Mutations in a nanobody against FadD13

The site on FadD13, a long-chain-fatty-acid–CoA ligase from Actinomycetes, posed a mixed chemical problem. A strand rich in valine and phenylalanine offered both greasy side chains and polar backbone groups, with an acidic loop on one side and a helix on the other. A binder had to cover the hydrophobic surface without leaving the polar groups short of partners. All structures and binding changes described here were computed, and none was measured at the bench.

Target sequence: MYIAGREDDMIVSGGENVFATEVENVLAHHPAIADVGVIGVPDNEFGQRLRAYIQPRDDVAAPTPDEVKAFVRERLERYKTPRDVVFVNSLPRNPTGKLLRSRLHQFDETTTPSAAPPGLAAGGKPE

Starting nanobody (VHH): QVQLQESGGGLVAAGGSLRLSCAASGNINDFLFIGWYRQAPGKERELVASIFNKRRLNYADSVKGRFTISRDNAKNTVYLAMASLKPEDTAVYYCAAAVNYVTDYDDPDLSELDYWGQGTQVTVSS

The predicted pose of the binder on its target:
């Protein structure tokens, strides 16, 4: 039995080993998904839970989070289904196309500790 | 660096119509989300209408059937057509956009919005 992918691509969710690349390869076949990246994020109950970052195609309607989850559930074991779905404009990849997973964790850091904006969000000149 | 500029606000009688414009300095096709927000005096800023990933439209219940969001790629502009205006629609209207990511495409966290316009006043007289 071979463990696919590198150890840092392995997510332990509720005592089950999940390789991010296995879930990514399934979702890459979804007709409305242009690109995908999967990471494990901390979870109080299961240690980690799966989060899928979805770059939707721009020539068809984007899938809903439930449609993304159903697509995985129909093709893989239930414990490999992402609990979180986040839509992104692009995924962080190096010039050879390798996913930079550490940058995906940076998305999680910037959204979780949200401070109240001073009347406006980032960008432009707040007045 | 993207700038958003609203225009088309003003004073209008109840039952009247206005069309707001949000001109972008960057390509609006690069926006994952663009929406119109409004803030009335003494109230919280609220999402009015939005476009997610070019095609998914959403409206606040209070404006459904009266407001229409649309986009014009050639003019690099997003519009809010407002009809059957009521005094309770009086507010400063802002356009805002997310380029990077969105966790809830029908109601993004305000911290996820990368760019905001300066706002345009809409006043509806009774």
């Amino acid at each position: 039995m071979y463990i696919a992918g590198r150890e840092d691509d392995m997510i332990v969710s509720g005592g089950e080993n999940v390789f991010a690349t296995e879930v990514e390869n399934v979702l890459a076949h979804h007709p409305a998904i242009a690109d995908v990246g999967v990471i494990g994020v901390p979870d109080n109950e299961f240690g980690q839970r799966l989060r899928a970052y979805i770059q939707p195609r721009d020539d068809v309607a984007a899938p809903t989070p439930d449609e993304v989850k159903a697509f995985v559930r129909e093709r893989l074991e239930r414990y490999k289904t992402p609990r979180d779905v986040v839509f992104v404009n692009s995924l962080p990849r190096n010039p050879t196309g390798k996913l930079l997973r550490s940058r995906l964790h940076q998305f999680d850091e910037t959204t979780t500790p949200s401070a109240a904006p001073p009347g406006l969000a980032a960008g432009g000149k707040p007045e | 660096q993207v700038q958003l500029q609203e225009s088309g606000g003003g004073l209008v009688a109840a039952g009247g119509s206005l069309r707001l414009s949000c001109a972008a300095s960057g390509n609006i096709n690069d926006f994952l989300f663009i929406g119109w927000y409004r803030q009335a005096p003494g109230k919280e800023r609220e999402l009015v209408a939005s476009i997610f990933n070019k095609r998914r439209l959403n409206y606040a219940d209070s404006v459904k059937g009266r407001f229409t969001i649309s986009r014009d790629n050639a003019k690099n502009t997003v519009y809010l057509a407002m009809a059957s205006l009521k005094p309770e629609d009086t507010a400063v209207y802002y356009c805002a956009a997310a380029v990077n990511y969105v966790t809830d495409y029908d109601d993004p966290d305000l911290s996820e919005l990368d760019y905001w316009g300066q706002g345009t006043q809409v006043t509806v007289s009774s």

Numbering runs sequentially along each chain and follows no antibody scheme. In the starting model, the binder's CDR3 lay along target residues Val86 to Asn89, CDR2 faced the target loop from Pro56 to Ala62, and CDR1 met the strand's end near Asn89. Each trial made a mutation in the reference, meaning the best design up to that point.

Trial 1. With Val99Tyr, binding was expected to stay level with the starting design, which remained the reference. The binder's Val99, in CDR3, had made a backbone hydrogen bond to target Asn89, whereas tyrosine only grazed that residue. Elsewhere, binder Tyr94 gained contact with target Pro117, and binder Arg55 left target Val60. The large ring seemed to be tolerated without finding a surface to cover.

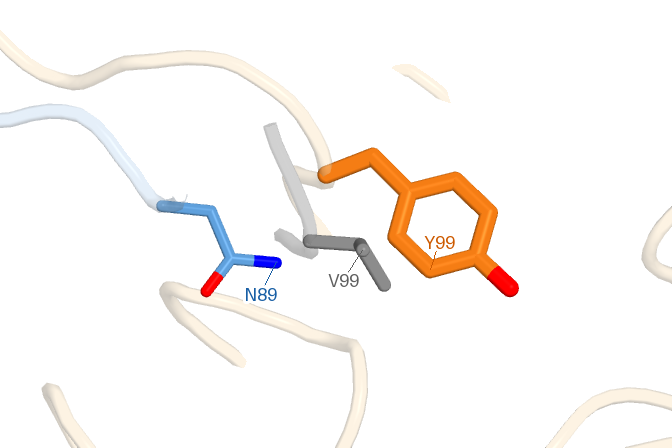
Val99Tyr beside target Asn89, with the old side chain in gray, the new one in orange and the target in blue. These views use one predicted model apiece and draw its polar contacts as dashes; some don't hold up in repeat predictions, and the text doesn't count them.

Trial 2. Val99Thr looked like an upgrade in silico and became the reference. Threonine kept valine's branched shape while replacing a methyl with a hydroxyl, but it too only brushed target Asn89. The pose shifted, and binder Lys54, Arg55 and Tyr94 lost their packing on target Asp58, Val60 and Leu120, respectively. These losses did not explain the predicted gain.

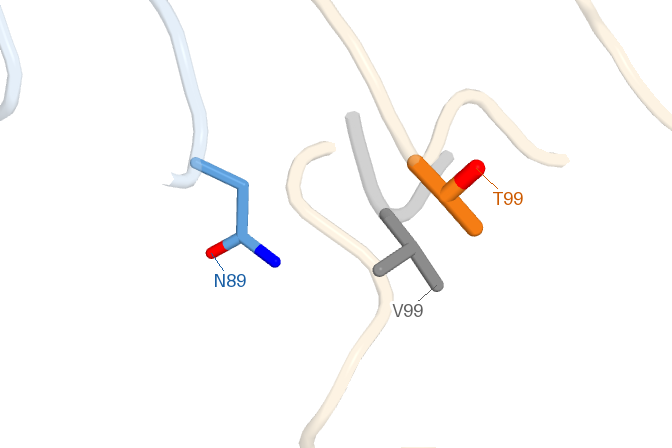
Val99Thr beside target Asn89.

Trial 3. The Ser111Tyr variant showed poorer predicted binding and was dropped. The binder's Ser111, late in CDR3, had rested against Pro113 in the target's C-terminal tail. Tyrosine made only glancing contact with target Pro113 and Ser114, and the pose moved. The small serine may have allowed a close approach that the aromatic ring could not reproduce.

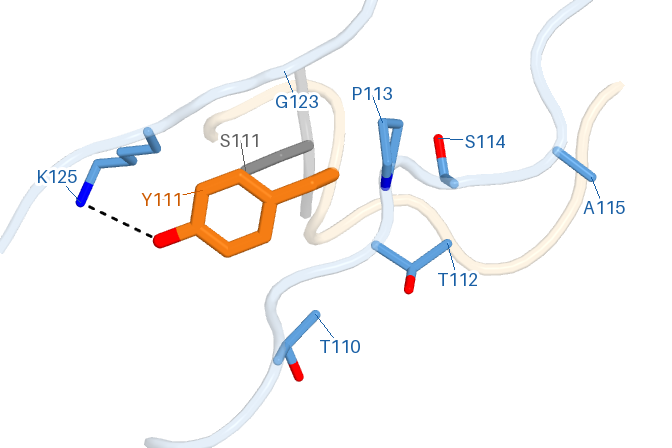
Ser111Tyr among target tail residues including Thr112, Pro113, Ser114 and Ala115.

Trial 4. For Val102Ala, the predicted outcome was a large loss of affinity, and valine was kept. This CDR3 position paired backbone to backbone with target Phe87 both before and after. The pose shifted, however: binder Leu32 traded target Asn89 for Phe87, and binder Arg55 and Tyr94 regained their earlier packing. Since the hydrogen bonding survived, the cost probably lay in the side chain, as branched valine favors an extended backbone more than alanine does.

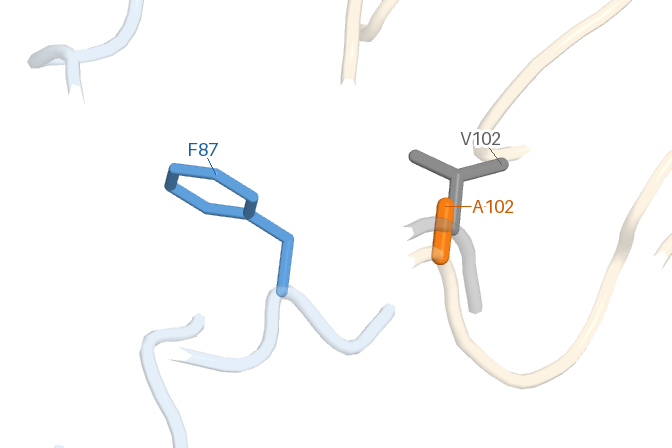
Val102Ala opposite target Phe87.

Trial 5. Carrying Leu110Phe, the binder was predicted to track the reference closely, so leucine stayed. The binder's Leu110, in CDR3, had scarcely reached target Ala115, and phenylalanine made no lasting contact with the target. Exchanging hydrophobic side chains at the margin of the interface apparently mattered little.

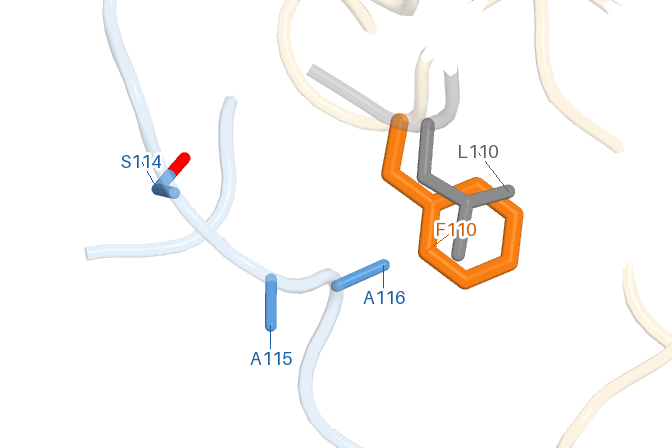
Leu110Phe near target Ser114, Ala115 and Ala116.

Trial 6. Predicted affinity for the Ser111Pro variant went down, and serine was retained. Proline gave up serine's packing on target Pro113 and found no steady replacement. In the altered pose, binder Leu32 moved from target Asn89 to Phe87, binder Arg55 packed on target Val60, and binder Arg56 hydrogen-bonded to the backbone of target Ala62. Both replacements for serine had loosened the Pro113 contact, a plausible shared cause, although proline may also have strained the loop.

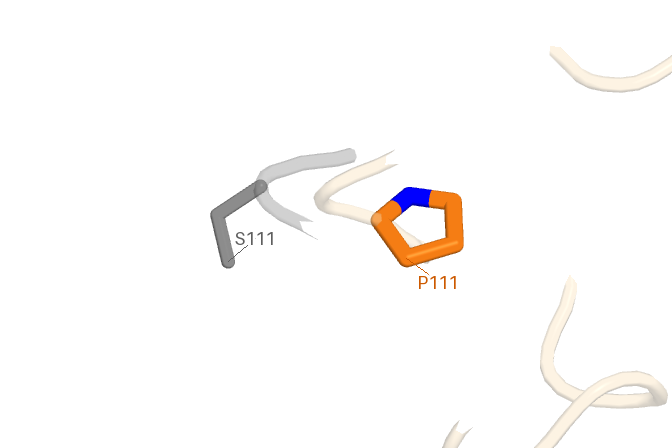
Ser111Pro, with the old binder laid onto the new pose and no target residue near enough to draw.

Trial 7. With Arg55Glu, binding was expected to hold level, and the reference was unchanged. The binder's Arg55, in CDR2, had hydrogen-bonded to the backbone of target Asp58 and packed on Asp59, while glutamate made only marginal contact with Asp58. Reversing a charge beside these aspartates might have been costly, so the even result suggested that arginine's positive charge had contributed little.

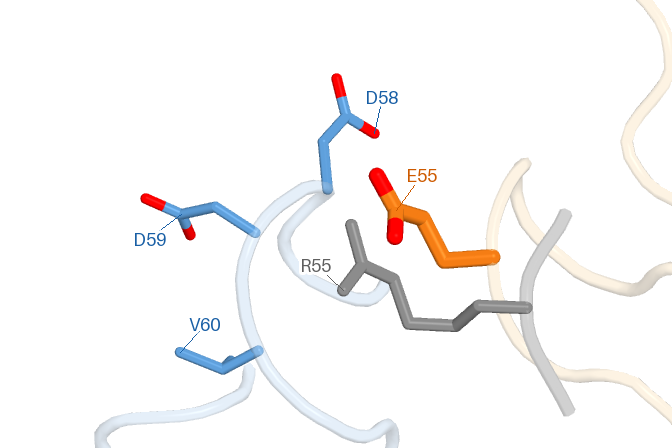
Arg55Glu beside target Asp58, Asp59 and Val60.

Trial 8. Checked in silico, Asn100Gly came out as an improvement and joined Val99Thr in the reference. Glycine preserved this CDR3 position's backbone pairing with target Asn89. The pose shifted, and neighboring binder Thr99 gained a backbone hydrogen bond to the same target residue. Asparagine's polar side chain had made no evident contact of its own, and removing it may have let the loop settle better against the strand's end.

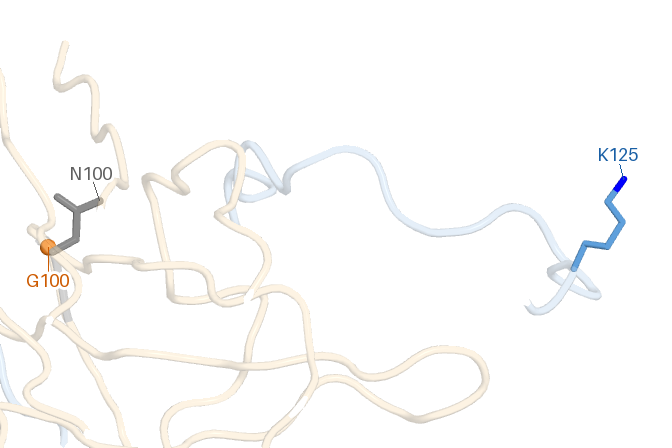
Asn100Gly with target Lys125.

Trial 9. The Tyr101Arg variant showed essentially unchanged predicted binding and was not adopted. The binder's Tyr101, in CDR3, had covered target Val86 and Val88. Arginine kept Val86 and reached the target helix, packing on Phe107 and Thr111, hydrogen-bonding to the Phe107 backbone and forming a salt bridge with Asp108. It also left Val88 and approached the like charge of target Arg51. Binder Phe52 lost target Pro56, and binder Leu32 swapped target Asn89 for Phe87. The gains and losses appeared to cancel.

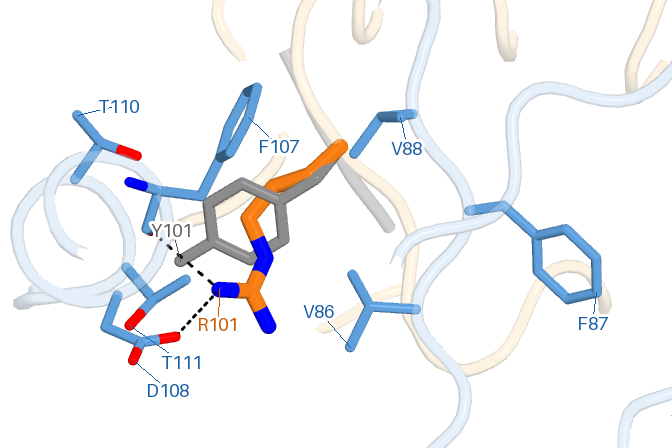
Tyr101Arg among target residues including Val86, Val88, Phe107, Asp108 and Thr111.

Trial 10. Leu32Ile brought a predicted loss of affinity and was discarded. The binder's Leu32, in CDR1, had packed on target Val88 and Asn89, and isoleucine kept these while adding Pro56. However, binder Asp30, Thr99 and Gly100 all lost their backbone hydrogen bonds to target Asn89, with only binder Asn29 gaining one. Branching closer to the backbone probably disturbed the fit around Asn89, which the extra packing did not repay.

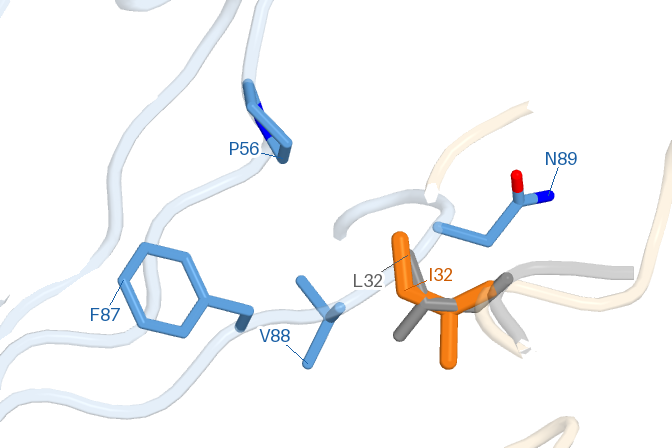
Leu32Ile against target Pro56, Phe87, Val88 and Asn89.

Trial 11. With Tyr105Leu included, the binder was predicted to perform much like the reference, which kept tyrosine. This CDR3 residue had packed on target Phe87, and leucine held that contact while also reaching Thr64 and Pro65. The pose shifted, with binder Leu32 again exchanging target Asn89 for Phe87. An aliphatic side chain seemed to cover this patch about as well as an aromatic one.

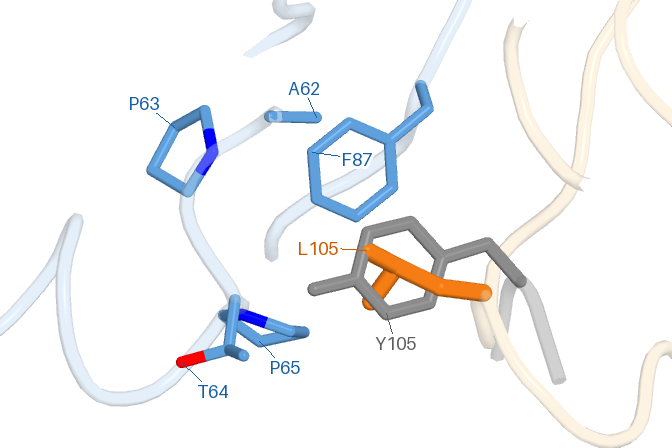
Tyr105Leu near target Thr64, Pro65 and Phe87.

Trial 12. Predicted affinity for the Gly100Pro variant fell sharply, so glycine remained. Proline still paired with the backbone of target Asn89 and added packing on target Phe107, but the pose moved. The contacts alone did not account for so large a drop. Proline's ring restricts backbone rotation and removes the amide hydrogen, which may have distorted the stretch of CDR3 lying along the strand.

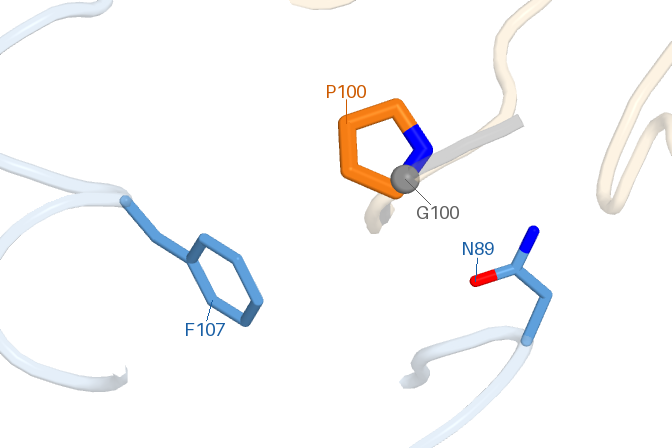
Gly100Pro beside target Asn89 and Phe107.

Trial 13. With Phe31Trp, binding was expected to decrease greatly, and the mutation was set aside. The binder's Phe31, in CDR1, had only skimmed target Asn89, and tryptophan had no steady target contact. Binder Tyr101 gained packing on target Thr111. These small changes left the result unexplained, though the larger ring may have upset the binder's own loop packing.

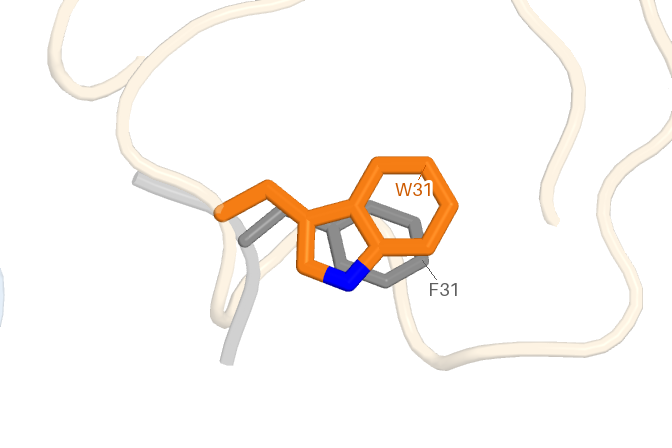
Phe31Trp, with no target residue near enough to draw.

Trial 14. Arg55Asn looked like an upgrade in the model and entered the reference alongside Val99Thr+Asn100Gly. In the preceding reference, binder Arg55 had packed on target Asp59 and hydrogen-bonded to its backbone. Asparagine instead bonded to the backbone of target Asp58 and Val60, in a shifted pose. Given that arginine and glutamate had performed alike, this loop seemed to reward a short, neutral amide that matched its backbone more than either charge.

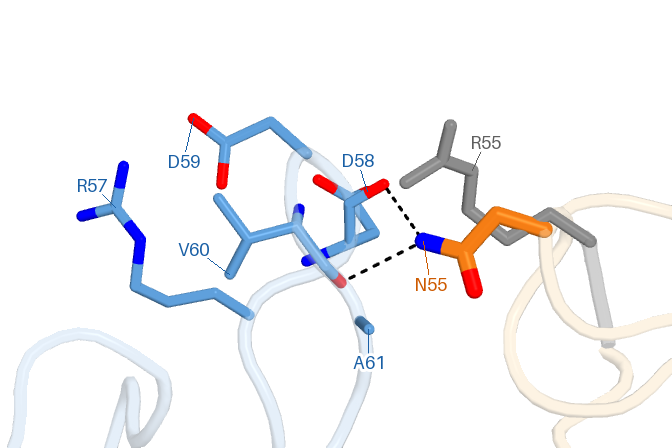
Arg55Asn along the target loop from Arg57 to Ala61.

Trial 15. The Leu32Trp variant showed far poorer predicted binding and was not kept. Leucine had fitted against target Val88 and Asn89, but with tryptophan the complex could not be modelled with confidence, so no new contacts could be read. Together with the isoleucine result, this suggested a space sensitive to both shape and size.

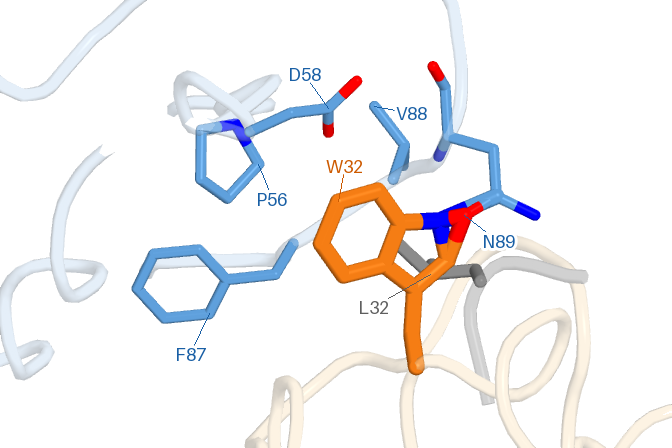
Leu32Trp near target Pro56, Asp58, Phe87, Val88 and Asn89.

Trial 16. For Asn53Ile, the prediction was a steep loss of affinity, and asparagine stayed. The binder's Asn53, in CDR2, had packed on target Pro56 and Asp58 and hydrogen-bonded to the Arg57 backbone. Isoleucine, whose side chain cannot hydrogen-bond, kept only Pro56. As the pose shifted, binder Asn55 and Thr99 also lost their hydrogen bonds to the target. New contacts from binder Leu32 to target Phe87 and binder Tyr105 to target Ala62 did not compensate. Asn53 probably held CDR2 in register with the acidic loop.

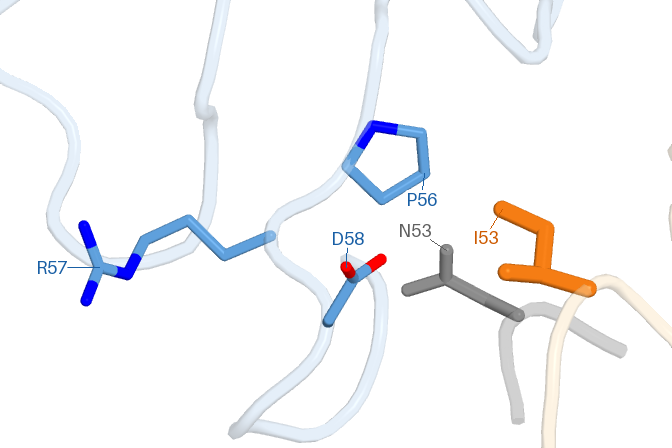
Asn53Ile beside target Pro56, Arg57 and Asp58.

Trial 17. Carrying Gly100Val, the binder was predicted to keep pace with the reference, and glycine was left in place. Valine maintained the backbone pairing with target Asn89 and packed on target Phe107, while binder Thr103 gained contact with target Val86. The position therefore had room for a side chain. This suggested that glycine's advantage over asparagine came from shedding an ill-suited polar group, and that proline's trouble came from its constrained backbone.

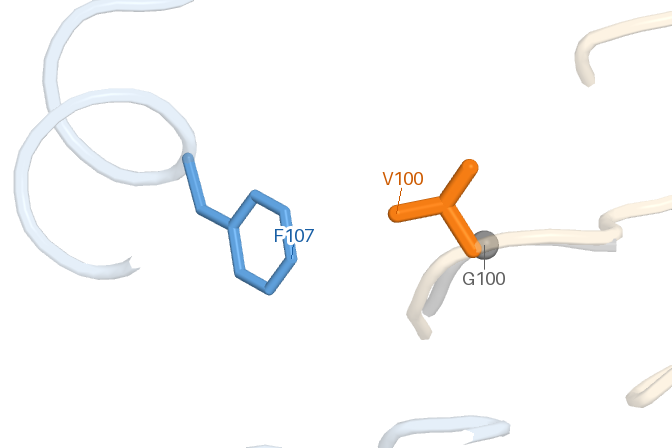
Gly100Val beside target Phe107.

Trial 18. Predicted affinity for the Val102Trp variant dropped steeply, and valine was retained. Valine had paired with the backbone of target Phe87, whereas tryptophan yielded no reliable model of the complex. With alanine also strongly disfavored, the position appeared to need a medium-sized, strand-forming side chain, and the bulky indole may have obstructed the pairing.

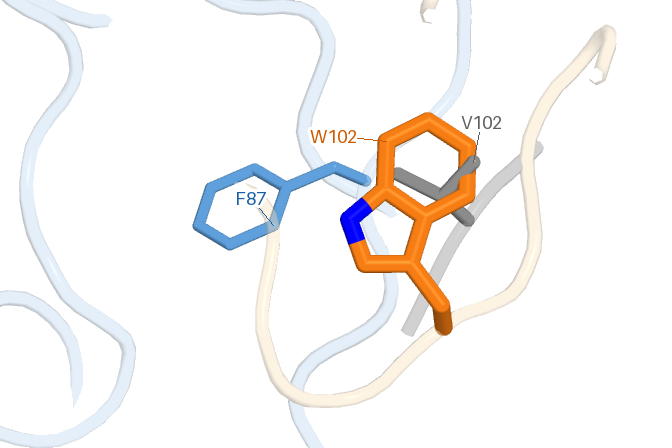
Val102Trp near target Phe87.

The best design overall was the reference established in trial 14, Arg55Asn+Val99Thr+Asn100Gly. It was predicted to bind far better than the starting nanobody, and its interface was modelled with confidence.

Final sequence: QVQLQESGGGLVAAGGSLRLSCAASGNINDFLFIGWYRQAPGKERELVASIFNKNRLNYADSVKGRFTISRDNAKNTVYLAMASLKPEDTAVYYCAAATGYVTDYDDPDLSELDYWGQGTQVTVSS

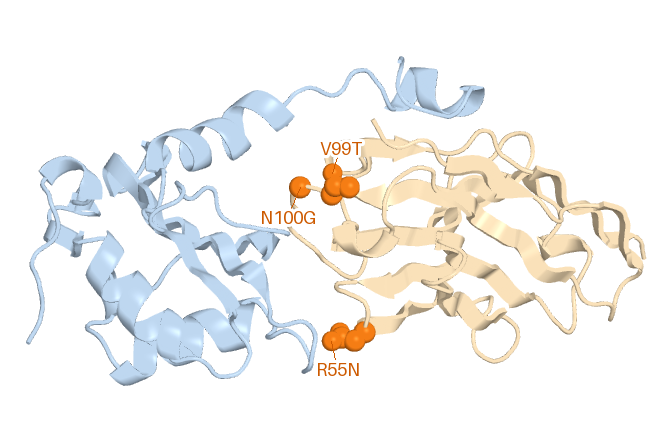
The whole final complex, with the target in pale blue, the binder in pale orange and the side chains changed by Arg55Asn+Val99Thr+Asn100Gly as orange spheres.

The predictions favored a binder that satisfied this target's exposed backbone. Along the strand, binder Val102 paired with target Phe87, while binder Asp30, Thr99 and Gly100 made backbone hydrogen bonds to target Asn89. Valine was preferred at binder position 102, threonine at 99, and glycine or valine at 100. At the acidic loop, the models favored short, neutral amides at binder positions 53 and 55, bonded to the target backbone from Arg57 to Val60. Binder Lys54 supplied a salt bridge to target Asp58 but was never varied.

Hydrophobic cover came from binder Leu32 on target Val88, the untested binder Phe52 on target Pro56, Ala62 and Phe87, binder Tyr101 on target Val86 and Val88, and binder Tyr105 on target Phe87. Arginine at 101 and leucine at 105 were tolerated without predicted gain. The predictions argued against tryptophan at binder positions 31, 32 and 102, alanine at 102, isoleucine at 32 and 53, proline at 100, and tyrosine or proline at 111. Extra packing alone did not raise predicted affinity, and it was a poor trade when it came at the cost of hydrogen bonds to the target's backbone or to Asn89.